Client: A valine on a strand of my target, with a lysine and a glutamine just before it, stands out in the site I am looking at. The protein is a peptidase A2 domain-containing protein from a marine sediment metagenome, possibly just one domain of it.

The target sequence is: MQPPAKSFTSSYDRMSRVLQNEVHITDAFKPSSITGTISPQTLNAKKYSAIWDTGATGTVITQKVVNDLGLKQVGVTQLTTASGKKDDAPLYLVAIFLPNLVYRSELMVVEASVTGNAEVLIGMDIIGSGDFAVTNKDGKTVFTFRMPSIERIDFAKQQPRISSPPGKIGRNDPCPCGSGKKFKKCHGK

The starting minibinder, 90 residues long, is: VDEVLRELPLPPRAEVRDARGNYLRVTKRREGDRLRVEREVLVGGVRDVRVFFFALEQLAAGDEEKRSRVFDAIRAMWREVREADRAARQ

This is the structural model for those sequences.
């Protein structure tokens, strides 16, 4: 029994080199202990700007986030940076709300610096839990995410459309679907 | 301290692999005064490892709710392996 996927889309009216949106963070919670609606508002979660980074193994919050929320350190973790490994990076347990009520109620995050004007760096611990896509058609960046993962997309199995309208496809021509079968044995039956 | 470890009766290691050699592996072990928890993923030749350390005396001395939330986060890693293993068998 799989819960229905929840998703969001963040759109830009131009090309963006940074995938950034707003998230809400609060202390970790057990969903079963919450009566009523689970939302950033009902949990008094605070809003932060987040950069999405597939190159980050784990999600990062800044010291400002820790201080704002009064978070208590729960451990330490290893953090690999350009300058080397650090075995004592502070570890916290948080809840994070992504747009459209996509959330993680218990997420282990590390405190570190985040570049730019963001206070959160979303890593593969979140991205790898769902489906994540970025498109740039017409120079307008869109990125979208859903959780859990429900689809495998493989652009390498797509064929460019090179055919005329279907009525012009001969019976012995390759089927335009890319199956490798003749049209008469596939979509021309 | 030992009571804390008994509250987390997970097997020391769990793993799921697919036919391509991708895997998800979780381990836990005591390392002196700390509990070491490790999550390792290999997908498409890219290996990600996260290592977490929790001070056992802080877990034992801390309030029960904080300990419970930490343990739920650790249990979620083992649950992730079980869910992946069930999906792979279907």
């Amino acid at each position: 029994m799989q819960p229905p996927a929840k998703s969001f889309t963040s759109s830009y009216d131009r090309m963006s080199r940074v995938l950034q949106n707003e998230v809400h963070i609060t202390d970790a919670f057990k969903p079963s202990s919450i009566t009523g609606t689970i939302s950033p508002q009902t949990l008094n979660a605070k809003k932060y700007s987040a950069i999405w980074d597939t190159g980050a193994t784990g999600t990062v919050i800044t010291q400002k986030v820790v201080n704002d929320l009064g978070l208590k350190q729960v451990g330490v973790t290893q953090l690999t940076t350009a300058s080397g490994k650090k075995d004592d990076a502070p570890l916290y347990l948080v809840a994070i709300f992504l747009p459209n009520l996509v959330y993680r109620s218990e997420l282990m995050v590390v405190e570190a610096s985040v570049t730019g004007n963001a206070e959160v760096l979303i890593g593969m611990d979140i991205i790898g839990s769902g489906d994540f896509a970025v498109t740039n058609k017409d120079g307008k960046t869109v990125f979208t995410f859903r959780m859990p993962s429900i689809e495998r997309i493989d652009f390498a199995k797509q064929q460019p459309r090179i055919s005329s309208p279907p009525g012009k496809i001969g019976r012995n021509d390759p089927c335009p679907c890319g199956s490798g079968k003749k049209f008469k044995k596939c979509h021309g039956k | 301290v030992d009571e804390v470890l008994r509250e987390l009766p997970l097997p020391p290691r769990a793993e799921v692999r697919d036919a391509r050699g991708n895997y998800l592996r979780v381990t836990k072990r005591r390392e002196g005064d700390r509990l070491r928890v490790e999550r390792e993923v290999l997908v498409g030749g890219v290996r990600d490892v996260r290592v977490f350390f929790f001070a056992l005396e802080q877990l034992a001395a801390g309030d029960e709710e904080k300990r419970s939330r930490v343990f739920d986060a650790i249990r979620a890693m083992w649950r992730e392996v079980r869910e992946a293993d069930r999906a792979a068998r279907q």

How do they meet?

Consultant: The structures and every statement about binding here come from calculation rather than experiment. That valine is target V74. The binder's fourth strand runs along the target strand containing it, with a backbone hydrogen bond from binder F53 to target V76. Binder F52 and F54 cover target L91 and M108, while the third helix reaches target V74 and K30.

Client: What about R69I? In that helix, binder R69 makes a salt bridge with target D27, and both touches A28 and hydrogen-bonds to its backbone.

Consultant: Predicted binding is unchanged. The isoleucine lies against target A28, F29, K30, L93 and E106, so nonpolar contact may compensate for the lost polar bonds. The starting design remains the parent sequence.

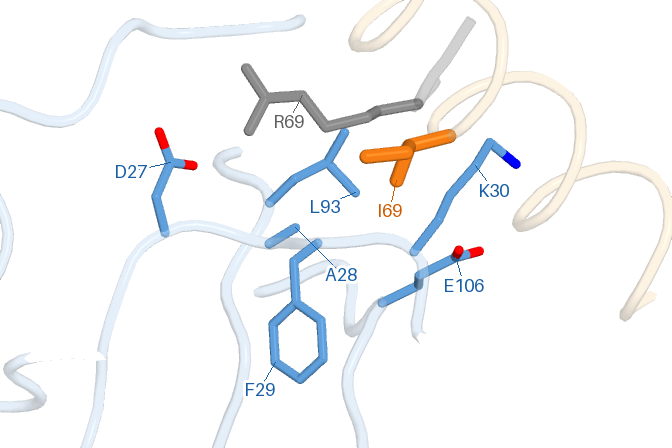
R69I near target D27, A28, F29, K30, L93 and E106, with the old side chain gray, the new one orange and target residues blue. Throughout, dashed lines are the polar contacts of just the one model drawn; the text counts only contacts that most of the models share.

Client: And K66L? Binder K66, in the same helix, touches target V74 and hydrogen-bonds to the backbone of Q73.

Consultant: This replacement is predicted to improve binding, and it enters the parent sequence. Leucine keeps the V74 contact, while binder Q58 now bonds to the target Q73 backbone. Removing a positive charge near target K72 may help, and leucine suits a neighboring valine.

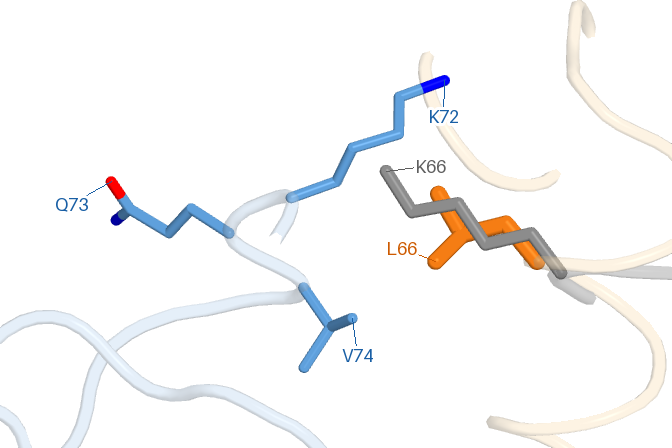
K66L beside target K72, Q73 and V74.

Client: Binder F53 rests against target V76 and pairs with its backbone. What does F53S do?

Consultant: The calculation is indifferent, so F53 stays. Serine loses the side-chain contact but keeps the backbone hydrogen bond, suggesting that strand pairing matters more here than the ring.

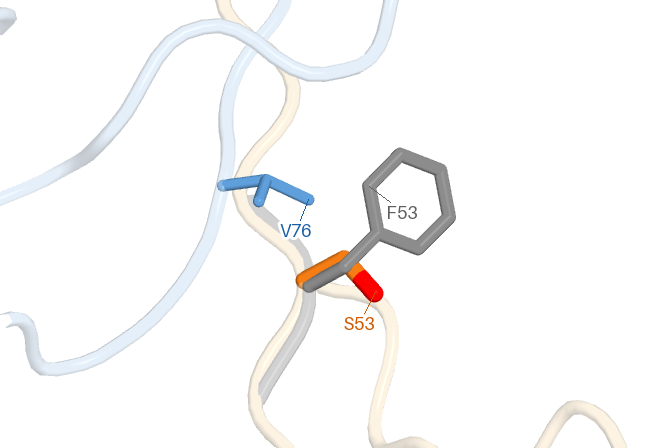
F53S opposite target V76.

Client: How does V70Y fare? Binder V70, in the third helix, sits against target V74.

Consultant: It is strongly disfavored by the calculation. Tyrosine touches target V74 and L93, but the binder loses contacts from D48 to target T57, Q58 to target Q73 and L66 to target V74. The large ring probably pushes its neighbors out of place.

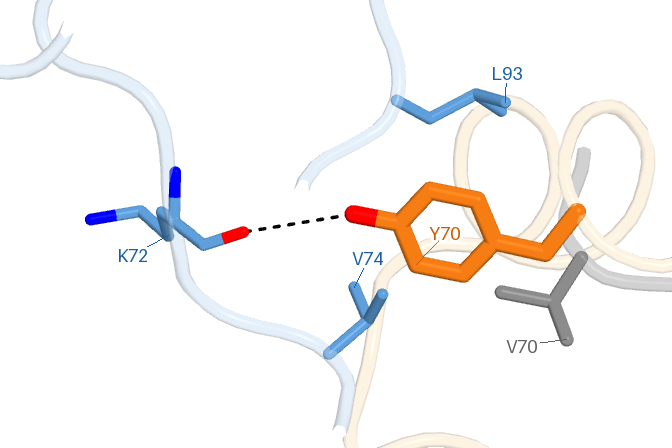
V70Y with target K72, V74 and L93.

Client: What about V70A, at that same contact with target V74?

Consultant: Predicted binding is reduced, though less severely. Alanine only grazes V74, and a new backbone hydrogen bond between binder V51 and target Q78 does not make up for it. Valine seems to fill this space without crowding it, and it stays.

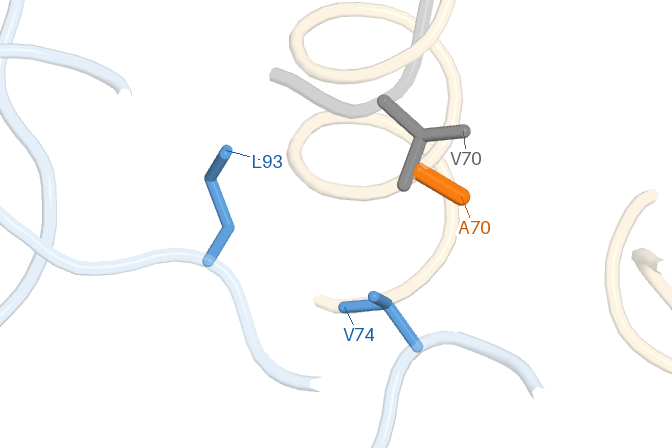
V70A near target V74 and L93.

Client: On the fourth strand, binder V51 has a backbone hydrogen bond to target T77. What happens with V51L?

Consultant: It is computed to be highly unfavorable. The binder's placement becomes too uncertain to describe new contacts. The longer side chain may not fit beside the target strand, but that is conjecture.

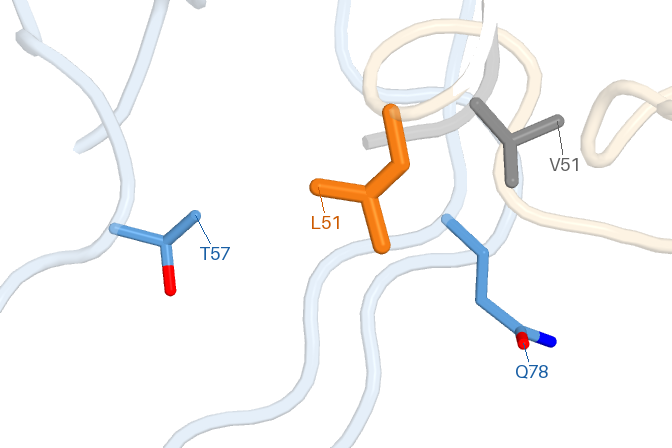
V51L with target T57 and Q78.

Client: Consider F52W/L66N/D72Y. Binder F52 covers target L91 and M108, and binder L66 touches target V74. Binder D72, in the third helix, forms a salt bridge with target K30 but lies near the like-charged E106.

Consultant: The combination is predicted to diminish binding and is dropped. Tryptophan retains both contacts, asparagine hardly reaches V74, and tyrosine lies against K30 and E106 without the salt bridge. Binder R50 also loses its salt bridge to target D125. Thinner coverage of V74 and lost charge pairs could be responsible, but no single replacement can be blamed.

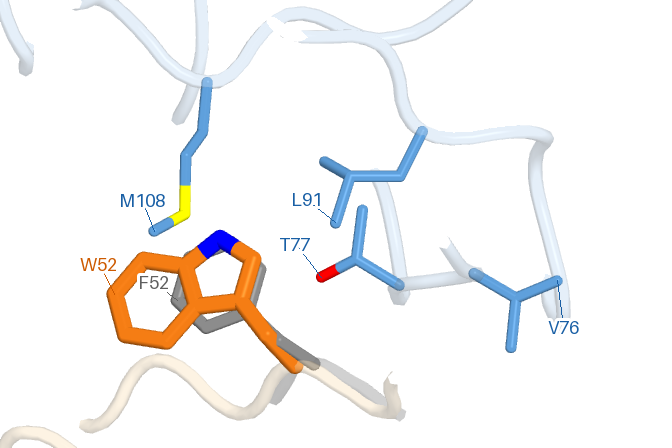
F52W, one replacement in this variant, with target V76, T77, L91 and M108.

Client: What does V51A do, given that valine's backbone bond to target T77?

Consultant: Predicted binding is essentially unchanged, and the parent sequence is kept. Alanine preserves the bond, though binder M77 loses touch with target M108. This position apparently needs its backbone in place and tolerates a smaller side chain better than a longer one.

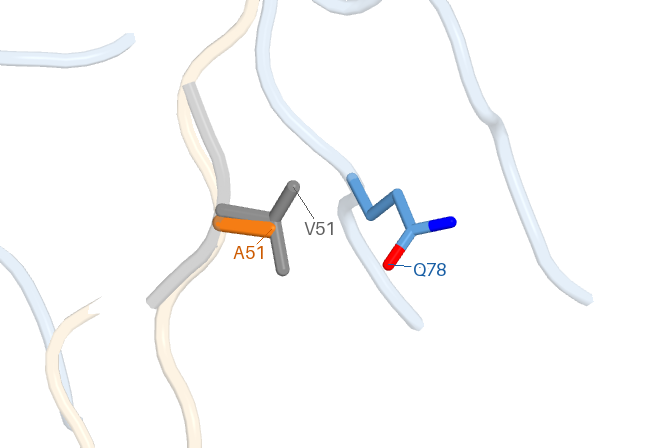
V51A beside target Q78.

Client: How about R50Q/V51P/R69S? Binder R50 touches target T57 and forms a salt bridge with D125. Binder V51 bonds to target T77, and binder R69 engages target D27 and A28.

Consultant: This variant is favored by the calculation and becomes the parent sequence. Glutamine hydrogen-bonds to target T77. Proline keeps the backbone bond to T77, as its carbonyl can still accept one, and touches target Q78. Serine hydrogen-bonds to target E106. Both arginine salt bridges go, as do a few contacts elsewhere. Shorter polar groups and a stiffer backbone may fit more neatly, but the credit belongs to the set.

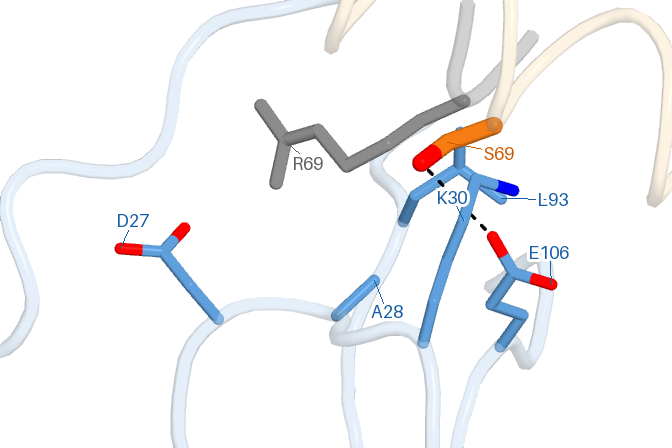
R69S, one replacement in this variant, with target D27, A28, K30, L93 and E106.

Client: Binder D72 still pairs with target K30 while sitting near E106. What comes of D72N?

Consultant: It is computed to be neutral, so D72 stays. Asparagine touches and hydrogen-bonds to target E106, and binder S69 bonds to target K30. Relief from repulsion plausibly balances the lost salt bridge.

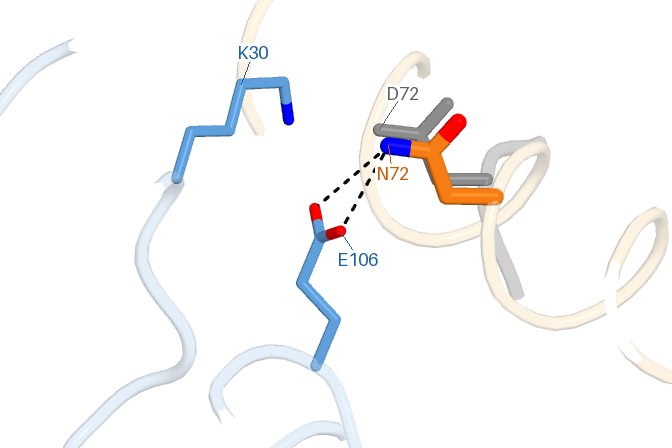
D72N near target K30 and E106.

Client: And R34K? Binder R34, on the third strand, only brushes target V76 and D88.

Consultant: Predicted binding is about the same, and the replacement is not kept. Lysine makes no consistent contact with the target, as might be expected of a conservative change at the rim.

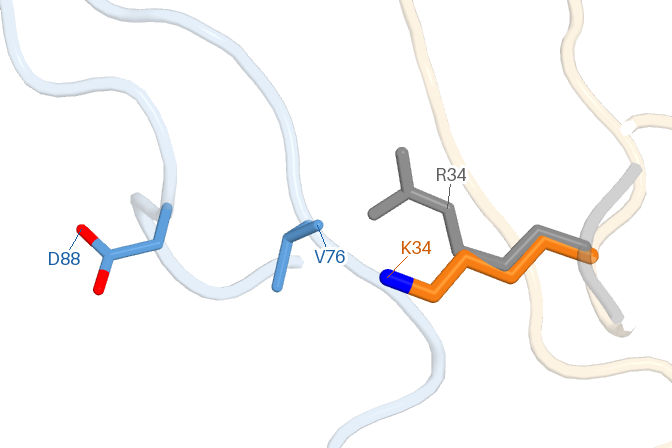
R34K with target V76 and D88.

Client: Binder L66 lies against target V74. What about L66E?

Consultant: The calculation favors neither, so leucine remains. Glutamate touches target V74 and K72 and forms a salt bridge with the lysine. That may offset the cost of placing a charge beside valine, and it fits the idea that the original lysine's positive charge is unwelcome here.

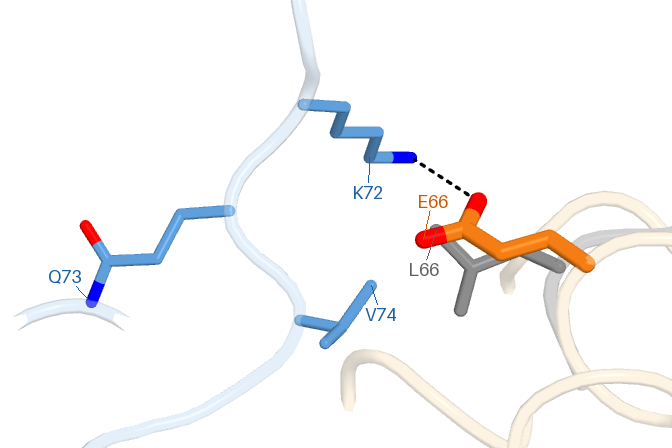
L66E beside target K72, Q73 and V74.

Client: Binder G62 is in a loop and has no lasting contact with the target. What does G62F do?

Consultant: It is predicted to boost binding and joins the parent sequence. The ring settles against target K72 and V74, probably covering the lysine's hydrocarbon stem along with the valine. Binder L66 largely gives up V74 and binder F52 leaves target M108, while binder F54 regains target L91, so the interface shifts as well as extends.

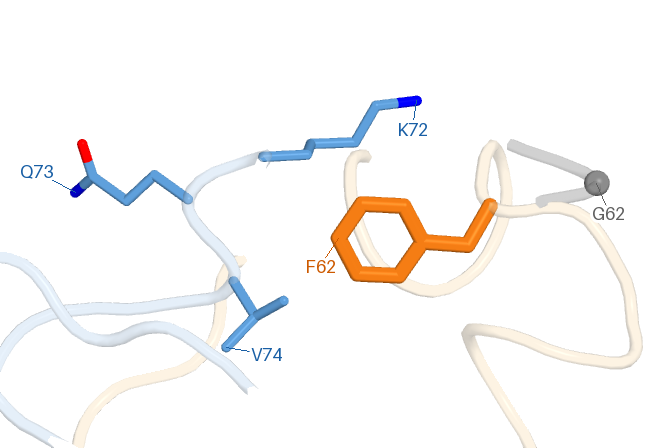
G62F with target K72, Q73 and V74, the old binder laid onto the new pose.

Client: Binder L66 now only skims target K72, V74 and L93. How does L66M compare?

Consultant: Predicted binding is unchanged, and leucine stays. Methionine makes only faint contact with target V74 and L93. With binder F62 covering the valine, this position seems to matter less.

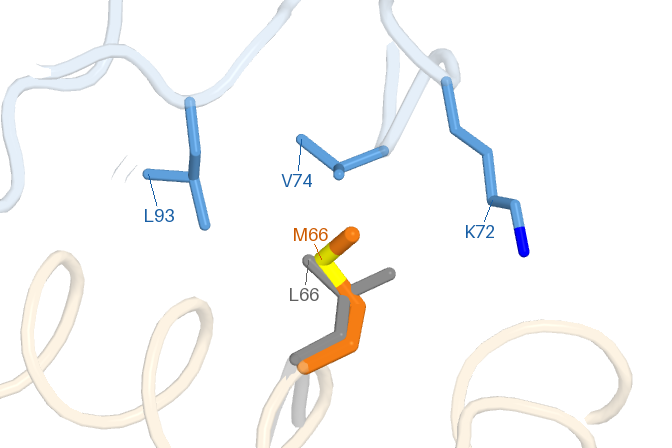
L66M near target K72, V74 and L93.

Client: What about D48N/Q58L/V70Y? Binder D48, on the fourth strand, just grazes target T57. Binder Q58, in the second helix, bonds to the target Q73 backbone, and binder V70 touches target V74 and L93.

Consultant: Predicted binding is sharply reduced. Asparagine has no regular contact, and leucine cannot make the Q73 bond, only brushing Q73 and V74. Tyrosine touches target V74 and L93 and hydrogen-bonds to the backbones of K72 and L93. Despite those bonds, crowding is a likely contributor, since V70Y alone is also strongly disfavored in an earlier parent sequence. The other replacements may add to the loss.

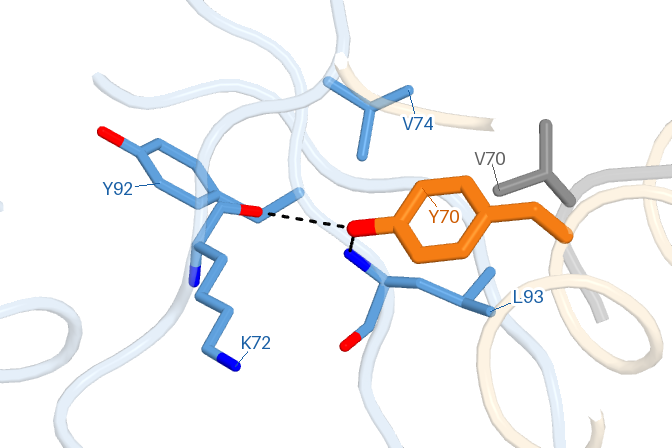
V70Y, one replacement in this variant, with target K72, V74, Y92 and L93.

Client: Which design is best overall?

Consultant: It is the one carrying R50Q/V51P/G62F/K66L/R69S. Its predicted binding is greatly improved over the start, and its interface is modelled with confidence.

Its sequence is: VDEVLRELPLPPRAEVRDARGNYLRVTKRREGDRLRVEREVLVGGVRDVQPFFFALEQLAAFDEELRSSVFDAIRAMWREVREADRAARQ

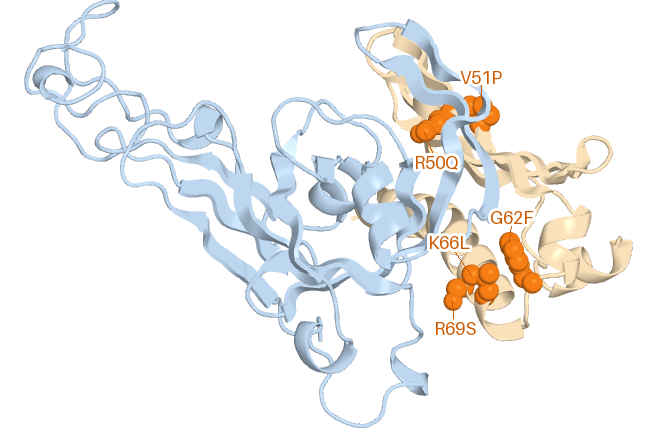
The final complex, with the target pale blue, the binder pale orange and side chains that differ from the start as orange spheres.

Client: So what does this target want from a binder?

Consultant: The predictions favor a strand that bonds to target V76 and T77 through the backbone at binder positions 53 and 51, with aromatics at 52 and 54 over the target's L91 and M108 patch. Around target V74, they favor a ring at binder 62, valine at 70, and leucine over lysine at 66, with binder Q58 bonded to the target Q73 backbone.

Binder Q50, P51 and S69 are favored as a group. Near target K30 and E106, either aspartate or asparagine serves at binder 72. The replacements to avoid, by these predictions, are leucine at binder 51 and both tyrosine and alanine at binder 70, where a close fit appears to count for more than added contacts.